# Designing an antibody Fv against a Sphingomonas RelE/ParE family toxin

The target was a type II toxin-antitoxin system RelE/ParE family toxin from Sphingomonas.

Target sequence: MTGVKIRAAARQDISDIWRYTAQTWGVAQADTYVLAIDDAIMRLARRPQSAPRCDWIRTGYRRMKAGAHYVFARVEGDRVVIIRVLHERMNLPEHLDDEDPDPSG

Starting Fv, numbered sequentially along each chain: VH: QVQLQESGPGLVAPSQSLSITCTVSGFSLTSNNVNWVRQPPGKGLEWLGMIQDGGKTHYNSALKSRLSISKDNSKSQVFLKMNSLHTDDTARYYCARMVPPSLAYWGQGTTLTVSS VL: DIVLTQSPASLSASVGETVTITCRASGNILNFLAWYQQKQGKSPQLLVYYADTLEDGVPSRFSGSGSGTQYSLKINSLQPDDFGSYYCQHGKKPPITFGGGTKLEIK

Structure prediction before any mutation:
Amino acid sequence: MTGVKIRAAARQDISDIWRYTAQTWGVAQADTYVLAIDDAIMRLARRPQSAPRCDWIRTGYRRMKAGAHYVFARVEGDRVVIIRVLHERMNLPEHLDDEDPDPSG
Amino acid sequence: QVQLQESGPGLVAPSQSLSITCTVSGFSLTSNNVNWVRQPPGKGLEWLGMIQDGGKTHYNSALKSRLSISKDNSKSQVFLKMNSLHTDDTARYYCARMVPPSLAYWGQGTTLTVSS
Amino acid sequence: DIVLTQSPASLSASVGETVTITCRASGNILNFLAWYQQKQGKSPQLLVYYADTLEDGVPSRFSGSGSGTQYSLKINSLQPDDFGSYYCQHGKKPPITFGGGTKLEIK
């Protein structure tokens, strides 16, 4: 099984999505939405080489849709690194970075 | 299976109040949002409001002074009340379960006619 | 409130043709857009949500597209069962609103 690392920026993205959804639609809907993001992460991890490529956005990146968001990932050796979870309108290259800007200590 | 069914008075005189009940099955009101939508004869869809899983409500801005949405989770019922009816309120009234951001499951609707 | 302007208001087409219906929003709705089909005498049925995701069971000849304030529903190779009314709806936040509708009639 391919391992999964979720970068600090991606964890923050998921937290922000949860808060927005909870404020707008309610906590039960926010929980359901974040589970759909987690499902997309698990599908990516299960078959990382078959995940849709998005080289036109950032070379070497793959993405998986979850609702109105994309999970962006890159394969690093024997694991999948979740880079960001961005709204599909915000998946421009300036929001993606190969280095984790805030790694946990 | 998910089902929603509206029931209401059918015919009401102007200036009176409307009360419509949406009875649901196949899902819980404690974890789902229910919306009300109406459609005047030959016209389009108009969102009226919703009640969230936790009980918070939102209303159509133009109608909110006349609308009230409430629910009884234990009876699986959602209630729409509209005061000060006018003939323009003649429409088919639907309830629908929301899977945000969309209305995935609809009842059959119930027709309200406002006439003297 | 976000206003959705749907066009055309009515459209005539033959079986086998491809048609496109548009929905313009008065503000950015961030792809929180749904499309519904309503056949005469029936309740609306969800076709597309998140602008381009098909509801389960919807034929692949339906497709949604767009972003920001401009969205479209495309129906390839019209079938007799596709005639009826179509509505867009935004779901960015309450209050939600519908477009004015498009009536698709057989030519």

All structures and binding effects described here are model predictions, and none was measured experimentally.

## Trial 1: VH P100E

VH P100E, in CDR-H3, was superior to the starting Fv by the score and became the working design. Like the proline, the glutamate packed against target W25 and Q29, but its backbone also formed a hydrogen bond to Q29. Elsewhere, VL Y50 gained contacts with target Y33 and K65, and VL D52 no longer sat near the like-charged target E88. VH S31 lost its bond to target Q29, and VL S67 left target R89. Removing the proline ring may have let the loop settle differently, so the benefit need not have come from the charge.

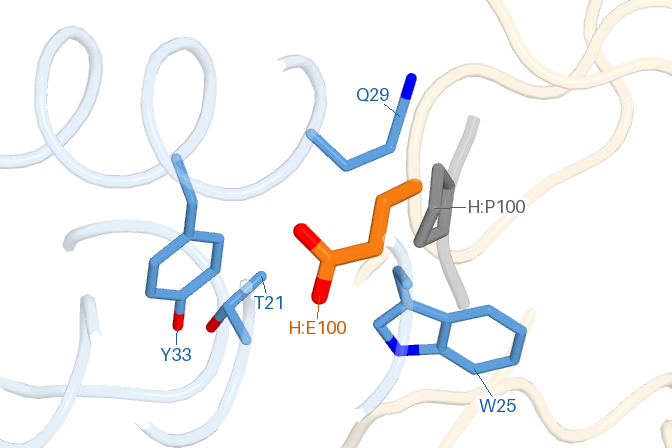
VH P100E with target T21, W25, Q29 and Y33, showing the old side chain in gray, the new one in orange and target residues in blue. Each close-up shows one of several predicted models, with close polar atoms joined by dashes; some don't hold up in repeat predictions, and the text doesn't count them.

## Trial 2: VH M98V + VL N31E

The pair VH M98V + VL N31E came out far behind in the prediction, and the variant could not be placed reliably on the target. VH M98, in CDR-H3, had packed against target W25, which a shorter, branched valine might not reach. VL N31, in CDR-L1, had only grazed target A68 and E88, and a glutamate there could repel E88. Either substitution might have been responsible.

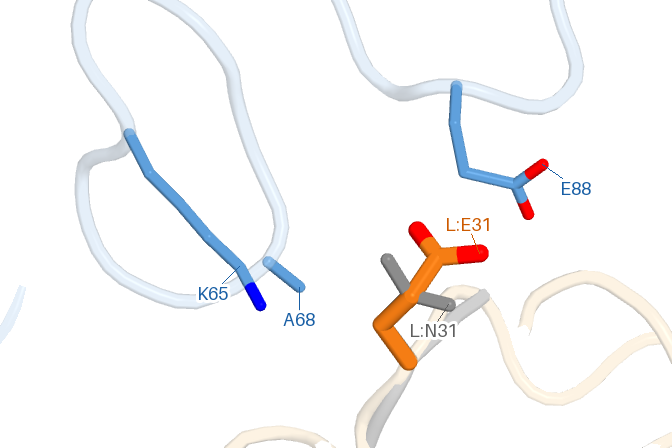
VL N31E with target K65, A68 and E88, the variant overlaid on the earlier design's pose.

## Trial 3: VL K93T

VL K93T, in CDR-L3, was predicted to be very harmful. The lysine had lain at the edge of target Y20, T24 and W25, and with threonine no dependable binding arrangement emerged. Such faint contacts do not explain so large an effect, although a residue branched close to the backbone could have altered the loop's shape.

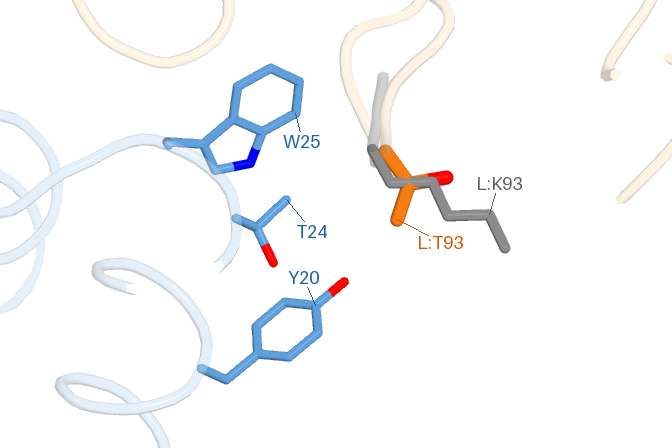
VL K93T with target Y20, T24 and W25.

## Trial 4: VL K92Y

By the score, VL K92Y was greatly inferior to the working design. The backbone of this CDR-L3 lysine had formed a hydrogen bond to Y20, on a target helix. Tyrosine has the same backbone groups, but the variant's placement was too uncertain to show what became of the bond. The ring may have been difficult to accommodate in this version of the Fv.

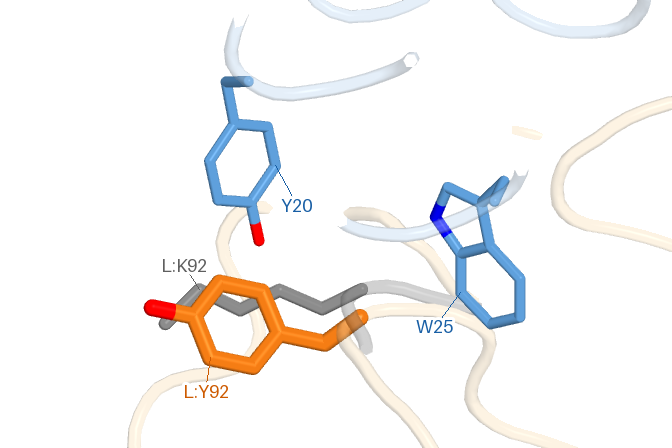
VL K92Y with target Y20 and W25.

## Trial 5: VL L30F + VL N31G

Two neighboring CDR-L1 substitutions, VL L30F + VL N31G, came out ahead in the prediction and were carried forward. The leucine had packed against H87 and R89 in a target loop, whereas the phenylalanine packed against H87. Glycine kept the asparagine's glancing contact with target A68 but not with E88. No new contact accounted for the gain. An aromatic ring may suit the histidine, or glycine may have eased the loop's conformation, but neither was tested alone.

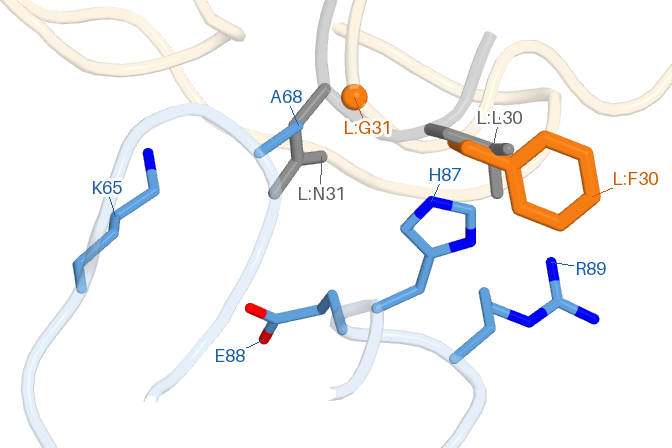
VL L30F + VL N31G with target K65, A68, H87, E88 and R89.

## Trial 6: VH P101F

The CDR-H3 substitution VH P101F was predicted to be helpful and joined the working design. The proline had made no lasting contact with the target, while the phenylalanine packed against target T21, W25 and Y33. The likely explanation is that a large nonpolar ring reached an aromatic patch the proline had left unused. This apparently outweighed a cost next door, where VH E100 lost its packing against target W25 and Q29 and its hydrogen bond to Q29.

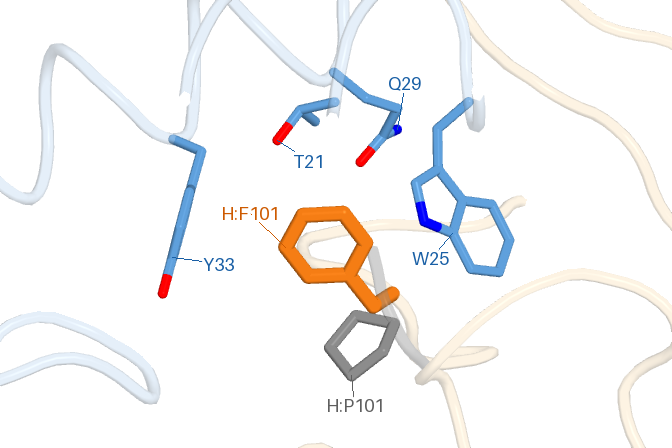
VH P101F with target T21, W25, Q29 and Y33.

## Trial 7: VL Y50P + VL D52E

With VL Y50P + VL D52E in CDR-L2, the Fv fell far behind in the prediction. VL Y50 had packed against target Y33 and G67 and hydrogen-bonded through its backbone to target K65. Proline packed only against G67 and A68. VL E52 preserved the aspartate's packing and salt bridge with K65 and added a hydrogen bond to target Y70, while CDR-H3 gained contacts with target Q29 and T32. Losing the tyrosine therefore seems the likelier cause, though the pair was not separated.

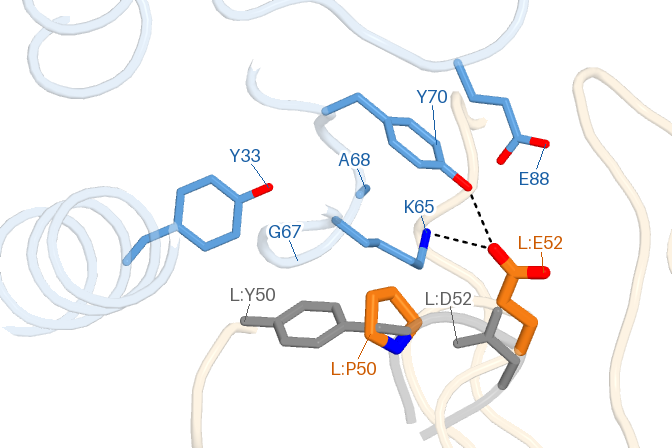
VL Y50P + VL D52E with target Y33, K65, G67, A68, Y70 and E88.

## Trial 8: VL K92M

VL K92M was markedly inferior by the score. The lysine had been hydrogen-bonded to target Y20, whereas methionine, similar in length but nonpolar, only brushed Y20 and W25. In CDR-H2, VH Q52, K56 and H58 gained hydrogen bonds to the backbone of target G26, Q23 and T24, respectively, yet these did not compensate. The lost bond or charge may have mattered in this setting, but the contacts alone do not explain the size of the drop.

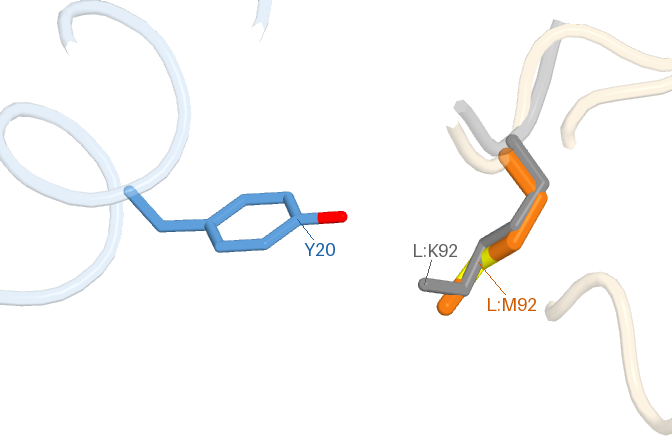
VL K92M with target Y20.

## Trial 9: VH S31G + VL D52K + VL P94G

Together, VH S31G + VL D52K + VL P94G were predicted to be severely harmful, leaving no trustworthy model of the complex. VH S31, in CDR-H1, had scarcely reached target A28. VL D52 had formed a salt bridge with target K65, so a lysine there would be expected to turn attraction into repulsion. VL P94, in CDR-L3, had packed against target W25, and glycine offers neither its surface nor its rigidity. Both VL substitutions were plausible causes.

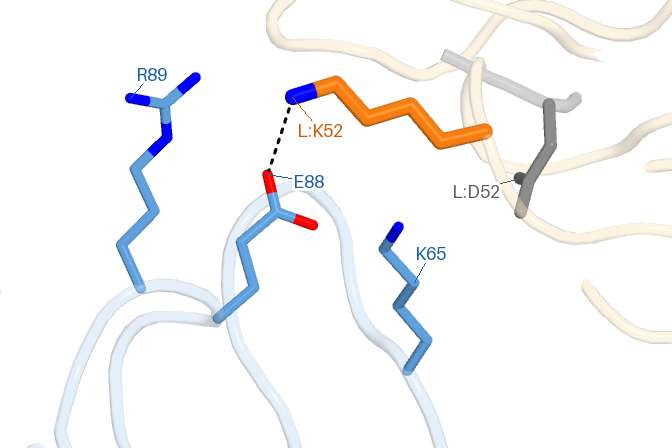
VL D52K with target K65, E88 and R89.

## Trial 10: VL P94A

On its own, VL P94A came out behind in the prediction. Where the proline had rested against target W25, alanine made only marginal contact with T24 and W25. Proline rings often pack well against tryptophan and also restrain the backbone, and a methyl group probably replaced neither function.

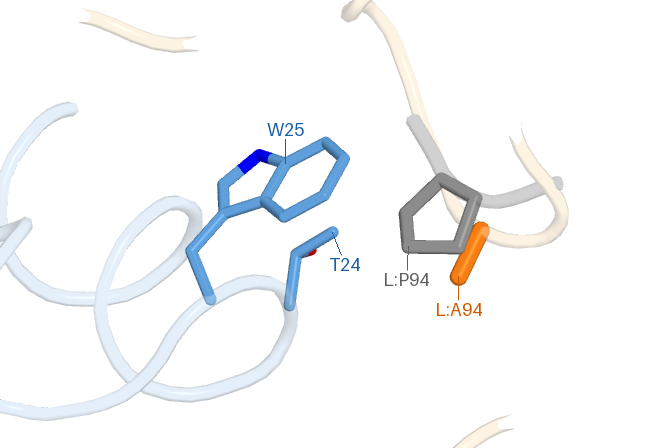
VL P94A with target T24 and W25.

## Trial 11: VH V99T

VH V99T was predicted to be harmless but brought no clear gain, so the working design kept valine. Neither residue made a persistent target contact from this CDR-H3 position. Threonine is close to valine in size and shape, and its hydroxyl apparently mattered little away from the target.

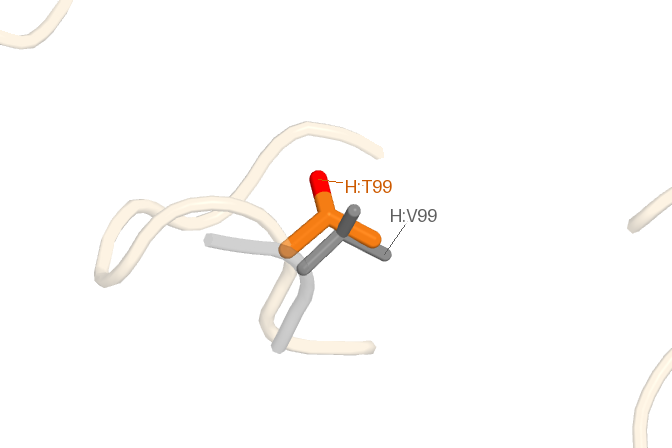
VH V99T, with no target residue close enough to be drawn.

## Trial 12: VH N33Q + VH E100K

The score judged VH N33Q + VH E100K inferior to the working design. In CDR-H1, glutamine retained the asparagine's hydrogen bond to the backbone of target W25. VH E100 had lightly touched target Q29 and T32, while the lysine grazed only Q29. VL D52 also lost its packing against target K65. These small differences did not identify a cause, and either the longer amide or the charge reversal could have contributed.

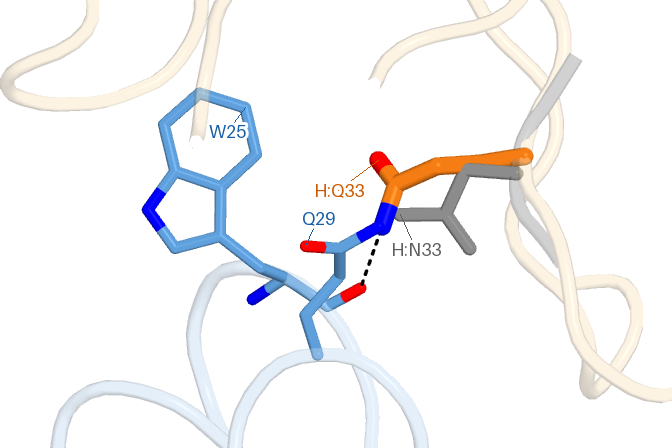
VH N33Q with target W25 and Q29.

## Trial 13: VH S31M

VH S31M finished about level in the prediction and was not adopted. Serine and methionine both just skimmed target A28, suggesting that this CDR-H1 position was peripheral enough to tolerate extra bulk without using it. VL D52 again lost its packing against target K65, so that loss was probably not the reason for the previous trial's decline.

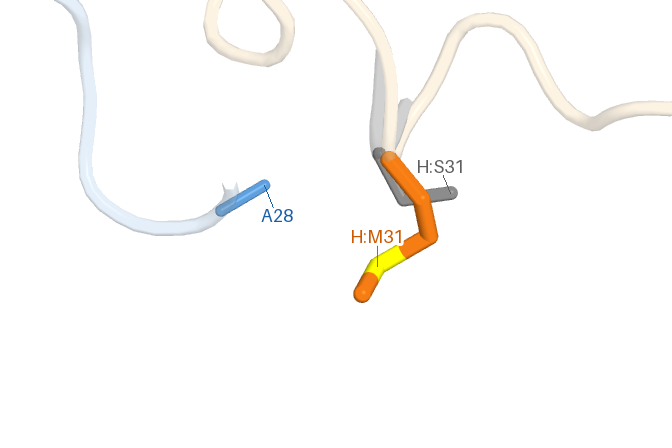
VH S31M with target A28.

## Trial 14: VL P94V

The substitution VL P94V was predicted to be harmful. Unlike alanine, valine still packed against target W25, but VL K92 lost its hydrogen bond to target Y20 and VL D52 its packing against target K65. Since both replacements fell short, nonpolar contact alone seems insufficient here. Proline probably also held CDR-L3 in a suitable shape.

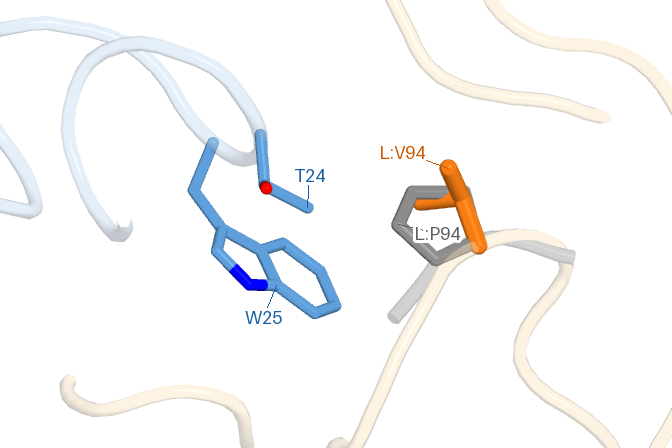
VL P94V with target T24 and W25.

## Trial 15: VH H58N + VL F30E + VL K92Y

The combination VH H58N + VL F30E + VL K92Y was superior by the score and became the working design. In CDR-H2, asparagine gave up the histidine's faint contact with target T24. VL F30 had been packing against target H87 and R89 in the working design, and the glutamate kept H87 while forming a salt bridge with R89. VL Y92 lost the lysine's hydrogen bond to target Y20 and only skirted Y20 and W25. Elsewhere, VH Q52 and K56 gained bonds to the backbone of target G26 and Q23, and VH M98 packed against target Q29.

The salt bridge is an appealing explanation, but no variant isolated it. The two CDR-H2 bonds had also appeared in trial 8, so they did not guarantee a gain. VL K92Y alone had come out far behind in trial 4, which suggests that its effect depended on the surrounding sequence or was offset by its partners.

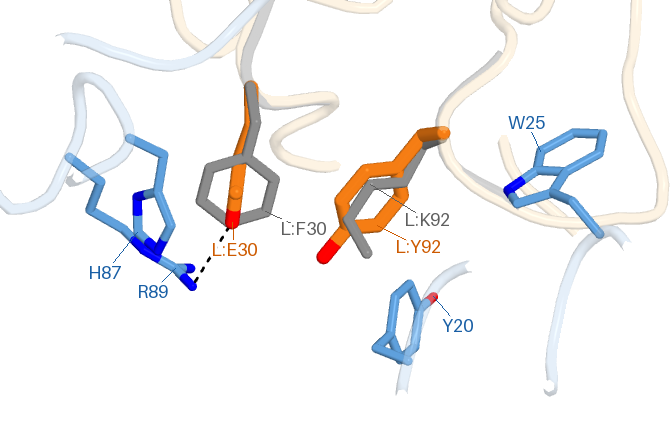
VL F30E + VL K92Y with target Y20, W25, H87 and R89.

## Trial 16: VH Q52T

VH Q52T, in CDR-H2, came out behind in the prediction. Glutamine had packed against target W25 and hydrogen-bonded to the backbone of T24 and G26. Threonine packed against W25 and G26 but made neither bond, and VH E100 lost its packing against target T32. The shorter side chain probably could not reach the backbone groups at the end of this target helix.

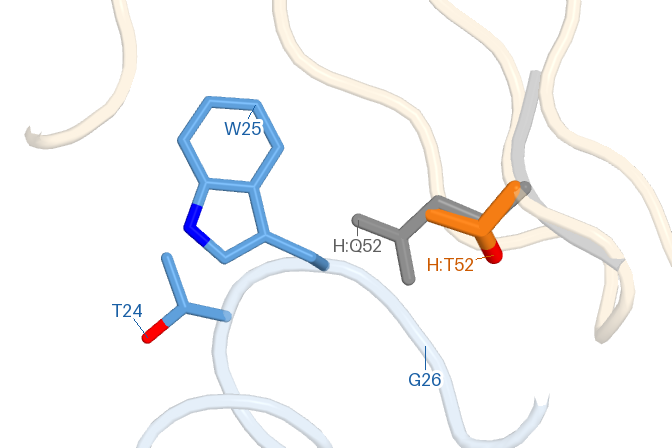
VH Q52T with target T24, W25 and G26.

## The final design and what the target favors

The best design was that of trial 15, which was far superior to the start by the score and had a confidently predicted interface. It carried VH H58N + VH P100E + VH P101F + VL L30E + VL N31G + VL K92Y.

Final Fv: VH: QVQLQESGPGLVAPSQSLSITCTVSGFSLTSNNVNWVRQPPGKGLEWLGMIQDGGKTNYNSALKSRLSISKDNSKSQVFLKMNSLHTDDTARYYCARMVEFSLAYWGQGTTLTVSS VL: DIVLTQSPASLSASVGETVTITCRASGNIEGFLAWYQQKQGKSPQLLVYYADTLEDGVPSRFSGSGSGTQYSLKINSLQPDDFGSYYCQHGYKPPITFGGGTKLEIK

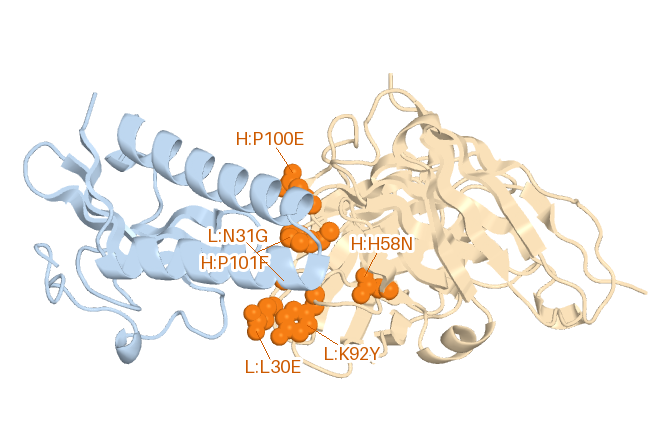
The whole final complex, with the target in pale blue, the binder in pale orange and side chains that differ from the start as orange spheres.

The predictions favored nonpolar enclosure of target W25 by VH M50, M98 and F101 and VL P94 and I96. Single substitutions gave the clearest support for an aromatic ring at VH 101, which also reached target T21 and Y33, for proline at VL 94, and for glutamate over proline at VH 100. The aromatic VL F32 and Y50 covered target Y33 and the loop at G67 and A68.

Around this core, the models favored polar side chains able to reach the target backbone from Q23 to A28, as VH N33, Q52, D53 and K56 did. Acidic residues at VL 52 and VL 30 complemented target K65 and R89, although neither was tested alone. VH 31 and VH 99 each tolerated a substitution without gain.

The predictions argued against shortening VH Q52, replacing VL P94 or placing threonine at VL 93. VL 92 called for caution, since tyrosine was accepted only alongside other changes and methionine was strongly disfavored. With less certainty, because these appeared only in combinations, they also discouraged valine at VH 98, proline at VL 50, and like charges facing target K65 or E88.